Client: My starting design is an 85-residue minibinder against a SET domain-containing protein-lysine N-methyltransferase from Bacteroidota.

The target sequence is: MKFSLFNNKPPIIRQPAGLYLSASPIHGLGVFTTLAIKKRTLIEIAPFIQGSAEDYALLSPTMLHDYYFMVADKKAPIAIGLGFSSWYNHSCPANAIYTIHKKKMIIEIKAVRNIEAGEEITINYHGVF

The starting binder is: MKPSALDNPPLMTIKDANGEDVSVFALKHPDDDDTLYAYFFVDKDGDEESIVVDADDAPDPEDEDYDEEEARALYAKLKAELDAQ

Here is the predicted structure of the unmutated complex.
């Protein structure tokens, strides 16, 4: 894959290789990997749909509250992650992090340590690892 | 909801290659305050970028030999590397 020559072009978004959803000992479904993943590896580039402040008010009292991301944007404060991005379970410590690229409209998932084949990929949603 | 890891105060504010302010945050291991996993760079519009690091390579403001200008230079270098990707 070649990087774009223009800074504001959206990235090409592919299905994440080697990831699958399965029953998780942590909670419900989780995201797992068929292949070992080295620290610093980009695991997933996931698109998201931004929701308005009105959408946030409507969704926050529902079970969907647990599945959207907060974005620093008063007019559009929530992001509905697509791909697998909303399925990663919480763990403390975790083996991955996410980053919300507002301008590109993507969520990136990266490994913060080596992850073994068959291991669940997790994120610490409490603001630390 | 999935809160941002950036609720903590930034380490510092640096300038990017265009002279714009960028806030730098550290994301640390929860059970070992001395273990660092990543830096986050957040611009004035709230756009985030991150880079996973090794703690051994990271300046620690609590160290006796901490040099703010060396830390600033490192963060500027990392930000430039992210921008080049």
């Amino acid at each position: 894959m070649k990087f774009s020559l223009f800074n504001n072009k959206p990235p090409i978004i592919r299905q994440p290789a080697g990831l699958y959803l399965s029953a998780s000992p942590i909670h419900g479904l989780g995201v797992f990997t068929t292949l070992a993943i080295k620290k610093r590896t980009l695991i997933e580039i996931a698109p998201f749909i931004q929701g308005s402040a009105e959408d946030y008010a409507l969704l926050s009292p529902t079970m969907l509250h647990d599945y959207y991301f907060m974005v620093a944007d008063k007019k559009a404060p929530i992001a509905i992650g697509l791909g697998f991005s909303s399925w990663y379970n919480h763990s403390c410590p975790a083996n991955a992090i996410y980053t919300i690229h507002k301008k590109k409209m993507i969520i990136e998932i990266k490994a913060v340590r080596n992850i073994e084949a068959g291991e669940e990929i997790t994120i610490n949603y409490h603001g630390v690892f | 909801m999935k809160p941002s890891a950036l609720d903590n105060p930034p380490l510092m504010t640096i300038k990017d290659a265009n002279g714009e302010d960028v806030s730098v945050f550290a994301l640390k291991h929860p059970d070992d305050d001395d273990t660092l996993y990543a830096y986050f760079f957040v611009d004035k519009d709230g756009d985030e970028e991150s880079i996973v690091v090794d703690a051994d390579d990271a300046p620690d403001p609590e160290d006796e030999d901490y040099d703010e200008e060396e830390a600033r230079a490192l963060y500027a270098k990392l930000k430039a590397e992210l921008d080049a990707q």

How does it sit on the target?

Consultant: All the structures and outcomes here are computed, with no experimental support. The binder uses two main regions. In its N-terminal loop, Met1 rests against target His65, Tyr68 and Met70, while Lys2 lies among target Tyr67, Tyr68, Phe69, Ser86 and Tyr125. Both also form backbone hydrogen bonds.

The other region centres on the binder's fourth strand. Asp47 hydrogen-bonds to the target backbone at Lys102 and Lys103, Glu48 does so at Ile100, and Ser50 bonds to target Thr99 and Lys110. Val52 sits against target Arg40 and Val112. Salt bridges flank this stretch, from binder Asp43 to target Lys103 and from binder Asp54 to target Lys39 and Arg40.

Each variant is compared with the incumbent, the best design so far, beginning with this one.

Client: What does mutating binder Ser50 to Phe do?

Consultant: Predicted binding is greatly reduced. Serine's small hydroxyl group bonds to target Thr99 and Lys110, whereas the phenylalanine variant has no reliable placement. A large ring cannot replace those bonds and probably crowds the strand.

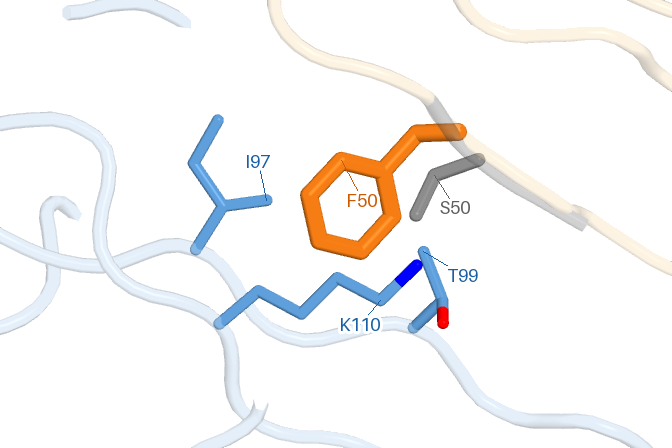
Binder Ser50 to Phe, with the old side chain gray, the new one orange, and target Ile97, Thr99 and Lys110 blue. Each close-up shows one of several predicted models, with close polar atoms joined by dashes; only those that persist from model to model count as bonds in the text.

Client: And Asp47 to Met, on the same strand?

Consultant: That scores far below the incumbent. Aspartate accepts hydrogen bonds from the target backbone at Lys102 and Lys103, which lie in a helix. With methionine the binding mode becomes uncertain, plausibly because a nonpolar chain cannot satisfy those backbone amides.

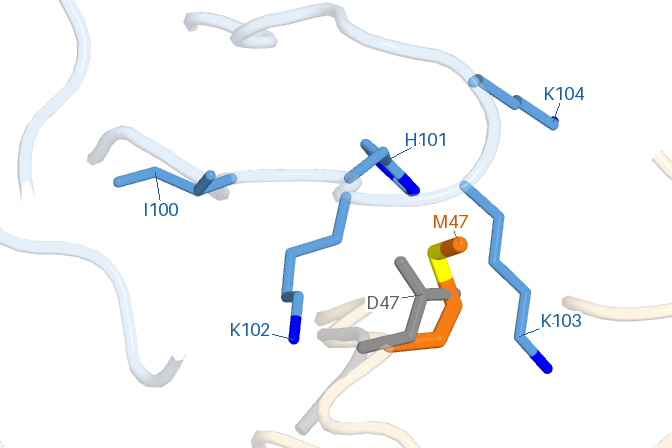
Binder Asp47 to Met, overlaid on the incumbent's pose near target His101, Lys102 and Lys103.

Client: What about Met1 to Gln, Lys2 to His and Asp47 to Arg together?

Consultant: The combination is expected to hurt badly. The original residues hold both the target loop around Tyr68 and the backbone at Lys102 and Lys103, and the variant yields no trustworthy complex. Arginine beside two target lysines looks unfavorable, but this variant cannot separate the three effects.

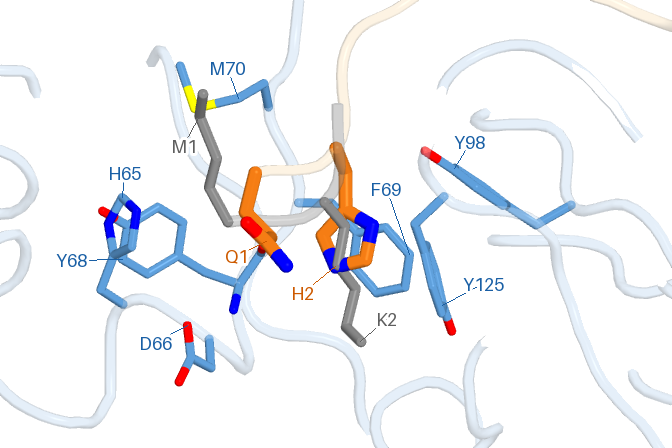
Binder Met1 to Gln and Lys2 to His, overlaid on the incumbent's pose near target His65, Tyr68, Phe69 and Tyr125.

Client: How do Phe40 to Val, Gly46 to Pro and Glu48 to Leu fare?

Consultant: They score far below the incumbent. Phe40, on the third strand, normally touches target Thr99, Gly46 grazes target Lys102, and Glu48 bonds to target Ile100. The new contacts cannot be assigned with confidence. Lost packing, a constrained backbone or the missing carboxylate could each contribute.

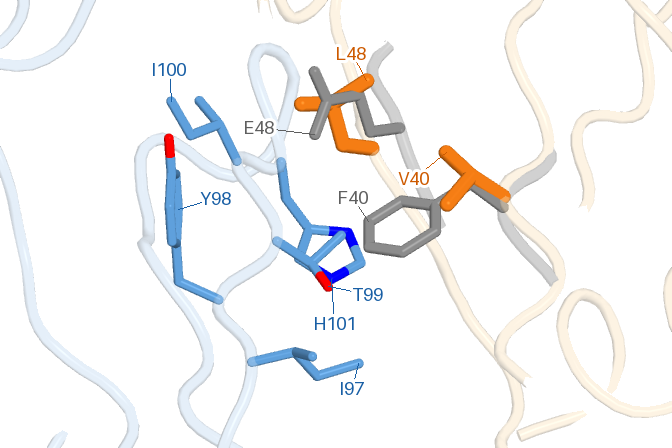
Binder Glu48 to Leu and Phe40 to Val, overlaid on the incumbent's pose near target Ile97, Thr99 and Ile100.

Client: Suppose the only mutation is Glu48 to Asp.

Consultant: Predicted binding is sharply reduced. Glutamate both lies against target Ile100 and bonds to its backbone, while the aspartate variant finds no convincing position. The charge is the same but the chain is one carbon shorter, which suggests that reach matters here.

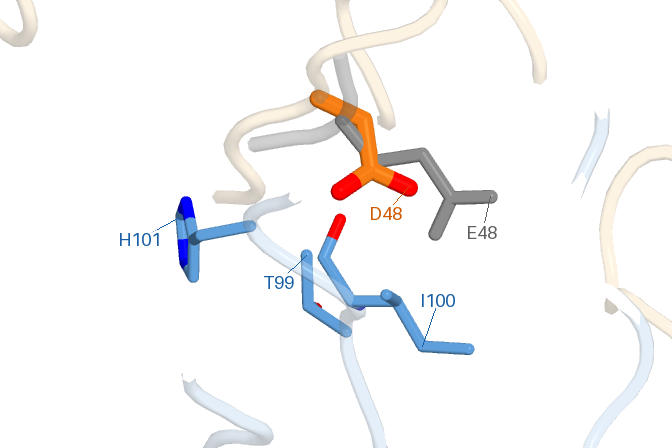
Binder Glu48 to Asp, with target Thr99, Ile100 and His101.

Client: What happens with Gly46 to Tyr?

Consultant: It is expected to hurt a great deal. Glycine only brushes target Lys102, and the variant cannot be placed reliably, so contacts explain little. This part of the fourth strand may need glycine's small size or backbone freedom, which proline also lacks.

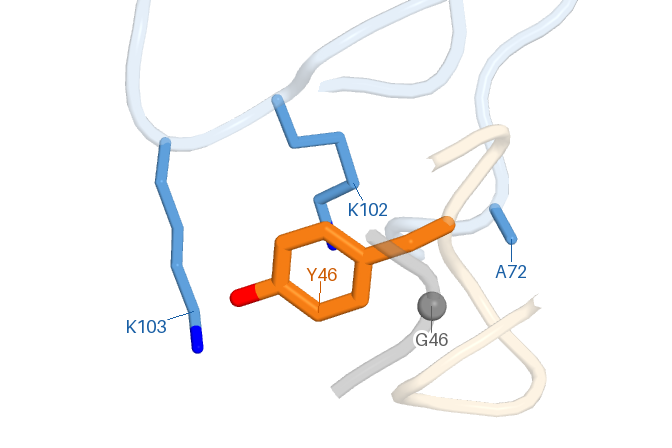
Binder Gly46 to Tyr, overlaid on the incumbent's pose near target Ala72, Lys102 and Lys103.

Client: And Tyr37 to Trp, on the third strand?

Consultant: Predicted binding is essentially unchanged, so Tyr37 stays. Tyrosine leans on target Phe129, while tryptophan keeps no consistent contact. That aromatic pairing appears dispensable.

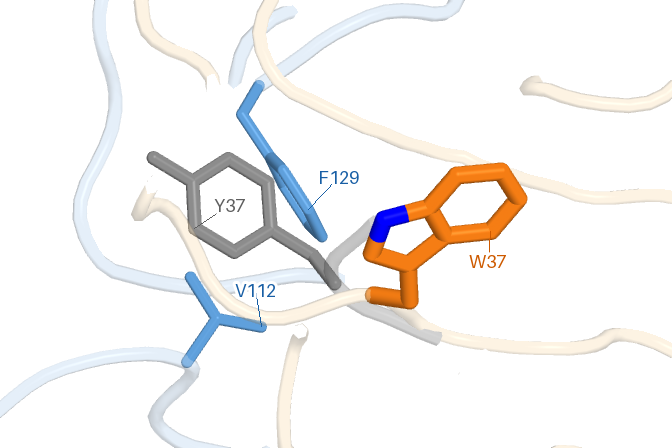
Binder Tyr37 to Trp, with target Val112 and Phe129.

Client: How about Val52 to Trp?

Consultant: This variant scores far below the incumbent, which is still the starting design. Valine fits against target Arg40 and Val112, with its backbone bonded to Arg40. Tryptophan leaves the docking unresolved, perhaps because its rigid double ring is too bulky for the site.

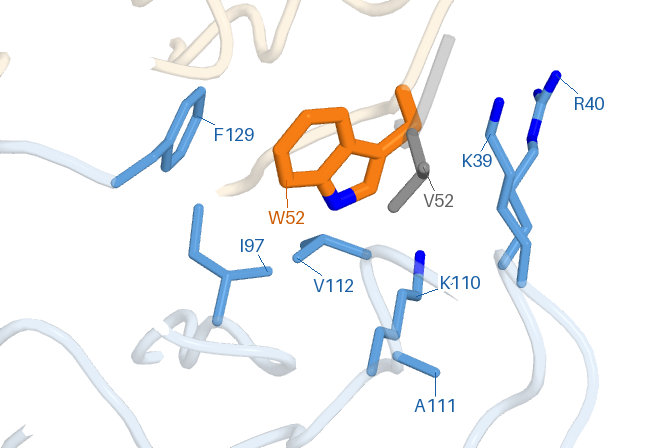
Binder Val52 to Trp, with target Arg40, Ile97, Lys110 and Val112.

Client: What does Lys28 to Ile do on the second strand?

Consultant: Predicted binding is improved, and this becomes the incumbent. Lysine hardly reaches target Val128 and Phe129, whereas isoleucine nestles against Val128 and makes a backbone-to-backbone hydrogen bond with Phe129. A branched, nonpolar residue probably suits both the strand and that hydrophobic neighbor. Elsewhere, binder Lys2 and Ser4 gain bonds to the target backbone at Ser86 and Tyr125 respectively, and binder His29 meets target Pro93.

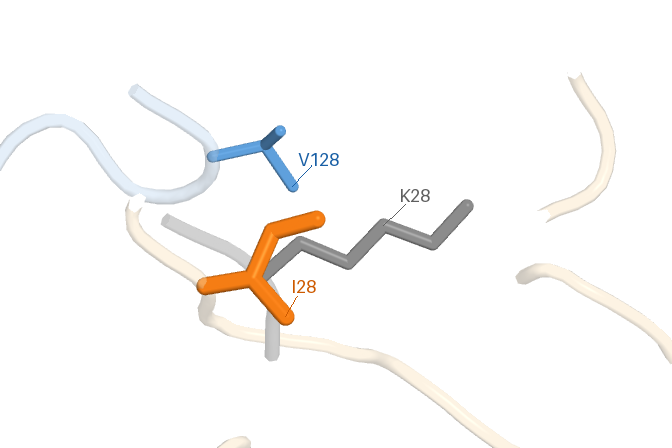
Binder Lys28 to Ile, with target Val128.

Client: With Ile28 in place, what about Ala5 to Leu in the N-terminal loop?

Consultant: It is expected to help, so the incumbent now carries Leu5 and Ile28. Alanine skims target Tyr125 and Gly127, and leucine has no persistent partner. The contacts do not explain this gain.

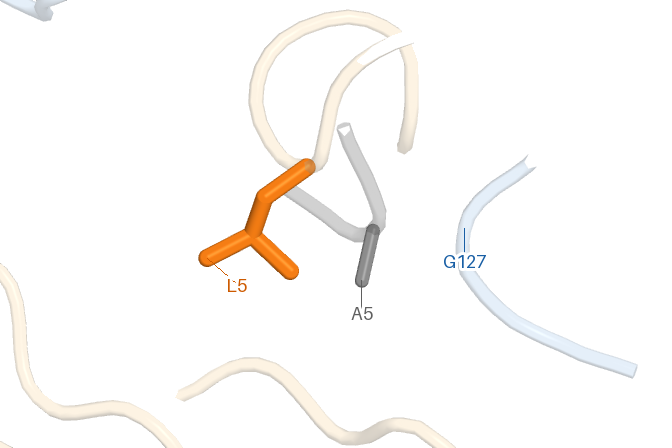
Binder Ala5 to Leu, with target Gly127.

Client: How does a variant with Leu27 to Gln, His29 to Tyr and Val52 to Leu compare?

Consultant: It scores about level with the incumbent and is not kept. On the second strand, Gln27 retains leucine's contact with target Gly127 but not Asn124, and position 29 trades target Pro93 for Ile97 and Val112. Leu52 keeps valine's current partners, target Arg40 and Lys110, and adds Val112. Binder Asp31 and Asp34 gain salt bridges to target Lys39, while binder Thr35 and Leu36 each lose an interaction with Val112. The gains and losses may cancel.

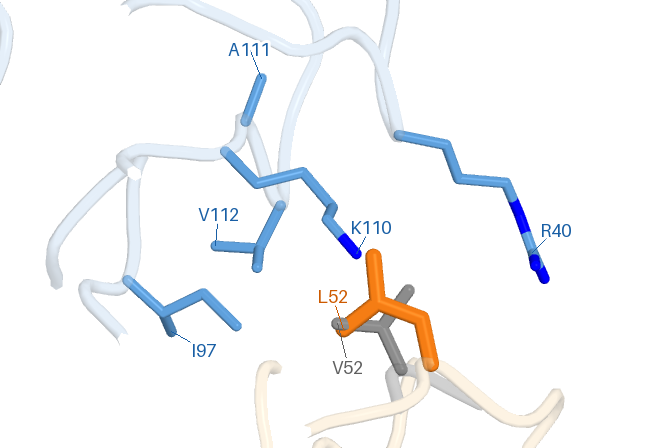
Binder Val52 to Leu, with target Arg40, Lys110 and Val112.

Client: And Asp47 to Ala?

Consultant: Predicted binding is severely reduced. Alanine cannot make aspartate's bonds to the backbone of target Lys102 and Lys103, and no dependable arrangement emerges. Since small alanine and larger methionine both fare poorly, the missing carboxylate is a likelier cause than crowding.

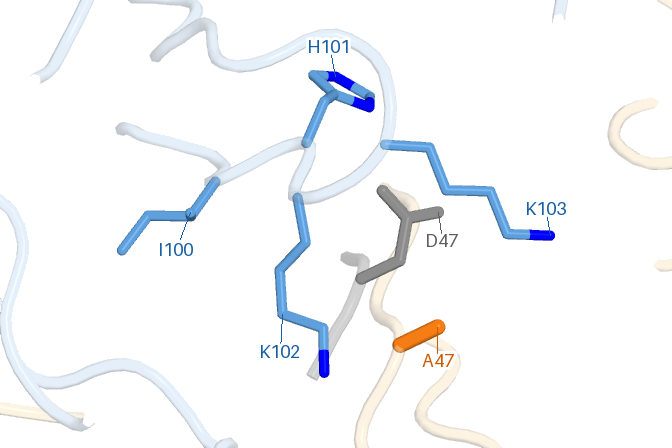
Binder Asp47 to Ala, with target His101, Lys102 and Lys103.

Client: What of Lys2 to Ile, Leu6 to Glu and Phe40 to Val?

Consultant: Together they score far below the incumbent. There, Lys2 lies against target Asp66, Phe69 and Tyr125, Leu6 against target Ala72, and Phe40 against target Ile97. In the variant the binder shifts, Ile2 exchanges Asp66 for target Tyr98, and Glu6 and Val40 have no lasting contacts. Binder Met1 and Ser4 also lose backbone bonds. The N-terminal loop seems to lose its seating, though no single mutation can be blamed.

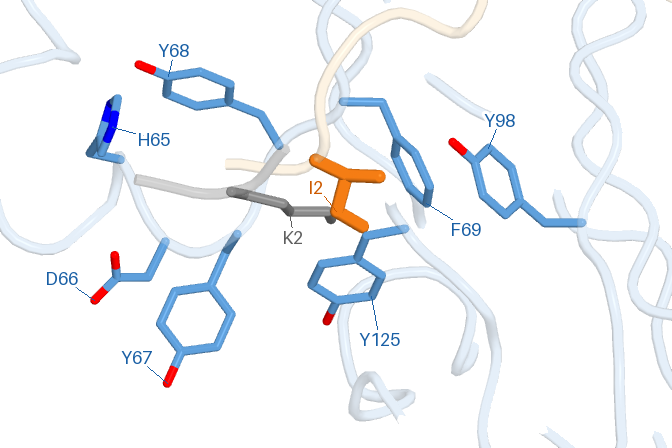
Binder Lys2 to Ile, with target Asp66, Phe69, Tyr98 and Tyr125.

Client: What does Lys2 to His do alone?

Consultant: That mutation is expected to hurt substantially. The binder moves, and histidine meets target Tyr98 and Gly127 instead of Asp66, Phe69 and Tyr125. Binder Met1 lets go of target His65, and new contacts, such as binder Phe40 with target Thr99, do not compensate. Lysine's long, positively tipped chain probably suits this aromatic site and its nearby aspartate better than a short ring does.

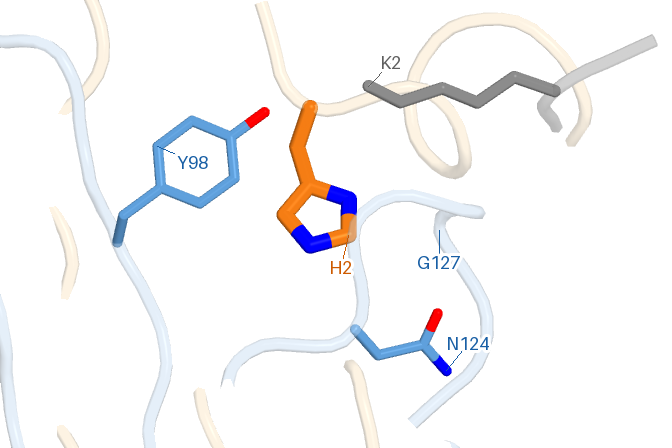
Binder Lys2 to His, with the incumbent overlaid on the new pose near target Tyr98, Asn124 and Gly127.

Client: Take Thr35 to Glu, Val52 to Tyr and Ala55 to Asp together.

Consultant: Predicted binding is reduced by a wide margin. Loop residue 35 loses its contact with target Val112, and binder Leu36 comes away from target Lys39 and Arg40. Tyr52 keeps its packing against Arg40 and Lys110 and adds Val112, but swaps the backbone bond to Arg40 for a bond to target Ala111. Position 55 has no regular partner either way. A bulky ring at 52 may be the problem, as with tryptophan, but it is not isolated here.

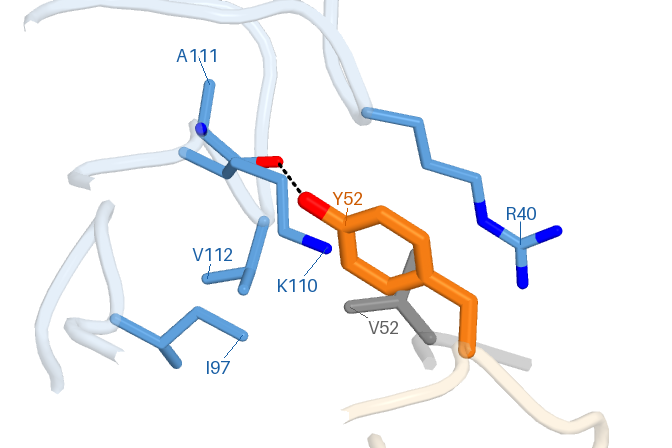
Binder Val52 to Tyr, with target Arg40, Lys110, Ala111 and Val112.

Client: How does Leu36 to Ser fare, on the third strand?

Consultant: It scores below the incumbent. Leucine spans target Lys39, Arg40 and Val112 and pairs with the Val112 backbone. Serine offers a hydrogen bond to that backbone but none of the packing, so the lost nonpolar surface likely matters. Contacts also rearrange at the binder's N-terminus.

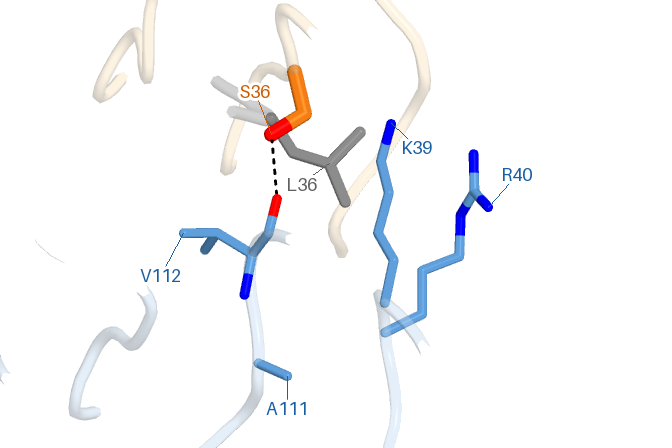
Binder Leu36 to Ser, with target Lys39, Arg40 and Val112.

Client: And Leu36 to Trp?

Consultant: Predicted binding is reduced here too. Tryptophan touches only target Val112, giving up Lys39, Arg40 and the backbone pairing. Taken with serine, this suggests that the site prefers a medium-sized aliphatic side chain.

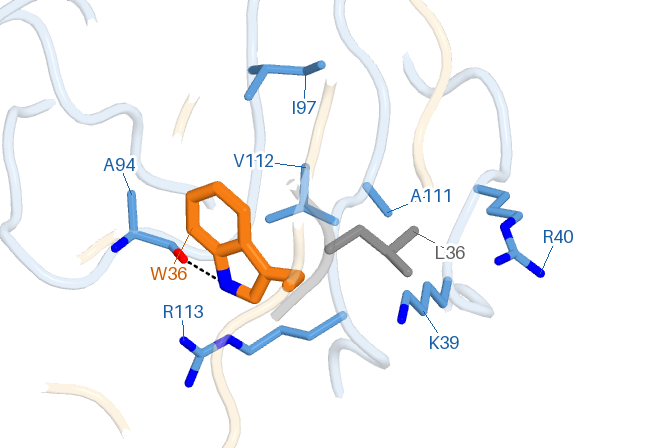
Binder Leu36 to Trp, with target Lys39, Arg40, Ile97 and Val112.

Client: What about Val52 to Glu?

Consultant: It leaves predicted binding about unchanged, and valine stays. Glutamate preserves the backbone bond to target Arg40, replacing valine's packing against Arg40 and Lys110 with a salt bridge to Lys110 and contact with target Ile97. The position seems to accept flexible chains more readily than large rings, though the added charge pair brings no net gain.

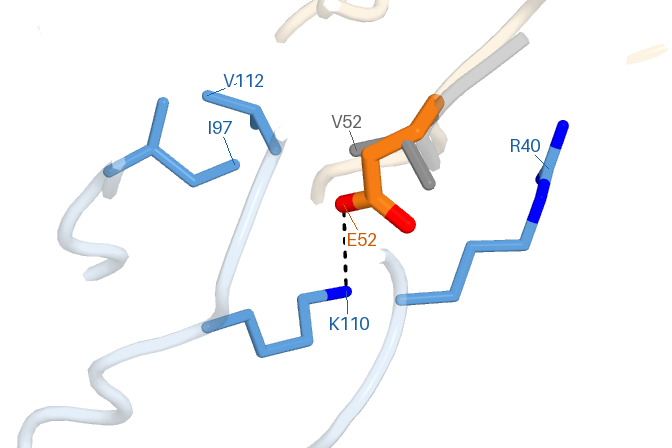
Binder Val52 to Glu, with target Arg40, Ile97 and Lys110.

Client: How do Met1 to Gly, Leu27 to Gln and Asp32 to Gly compare?

Consultant: They score above the incumbent, and all three are carried forward. Gly1 gives up methionine's packing against target His65 but hydrogen-bonds through its backbone to both His65 and Tyr68. Gln27 still touches target Gly127, and its amide bonds to the backbone of target Asn124, where leucine could only pack. Loop residue 32 loses a marginal contact with target Arg113.

Elsewhere, binder Lys2 gains a bond to the target backbone at Asp66, while binder Leu36 loses its Lys39 contact and its backbone pairing with Val112. The new hydrogen bonds may explain the gain, but credit belongs to the set, especially as Gln27 also appears in a variant that scores level.

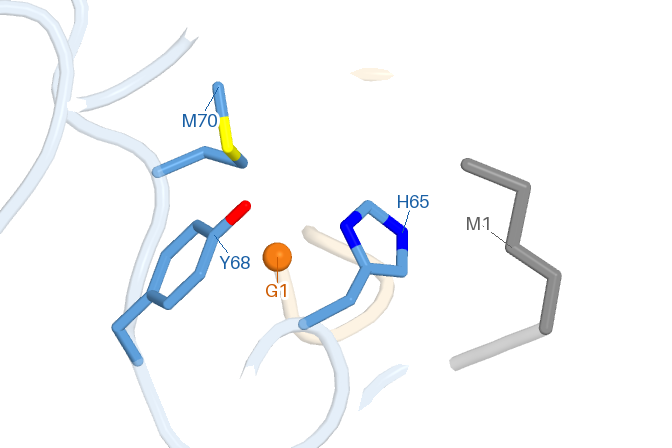
Binder Met1 to Gly, with the previous incumbent overlaid on the new pose near target His65, Tyr68 and Met70.

Client: Which design ranks highest overall?

Consultant: That latest variant, which scores far above the start and has a confidently predicted interface. It combines Met1 to Gly, Ala5 to Leu, Leu27 to Gln, Lys28 to Ile and Asp32 to Gly.

Its sequence is: GKPSLLDNPPLMTIKDANGEDVSVFAQIHPDGDDTLYAYFFVDKDGDEESIVVDADDAPDPEDEDYDEEEARALYAKLKAELDAQ

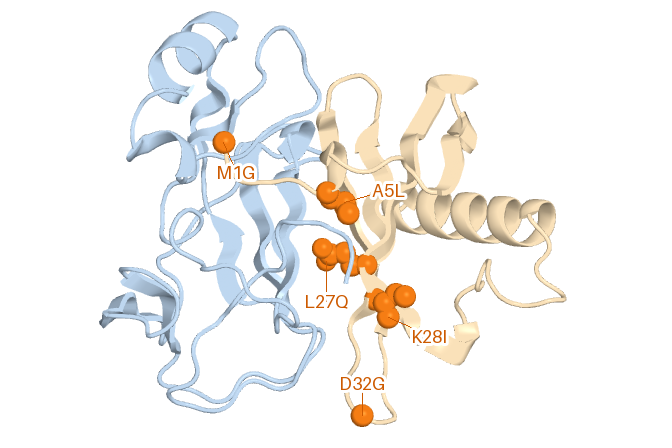
The whole final complex, with the target pale blue, the binder pale orange and side chains that differ from the start as orange spheres.

Client: So what does this target want from a binder?

Consultant: The predictions favor closely fitted polar residues on the binder's fourth strand: aspartate at 47 for the target backbone at Lys102 and Lys103, glutamate's reach at 48 for target Ile100, and a small hydroxyl at 50 for target Thr99, with glycine kept at 46. They also favor lysine at binder position 2, among the target's aromatic rings, and leucine at 36, against target Arg40 and Val112. Binder aspartates 31, 34, 43 and 54 pair with the target's Lys39, Lys103 and Arg40, though no variant tests them.

Ile28 and Leu5 are each expected to help, although the Ile28 contacts do not persist in the final model. Gly1, Gln27 and Gly32 are supported only as a group. Binder position 37 tolerates tryptophan, and 52 tolerates glutamate or, in combination, leucine.

The predictions argue against large aromatic residues at binder positions 36, 46, 50 and 52, and against shrinking Leu36 to serine, shortening Glu48, or replacing Asp47 or Lys2.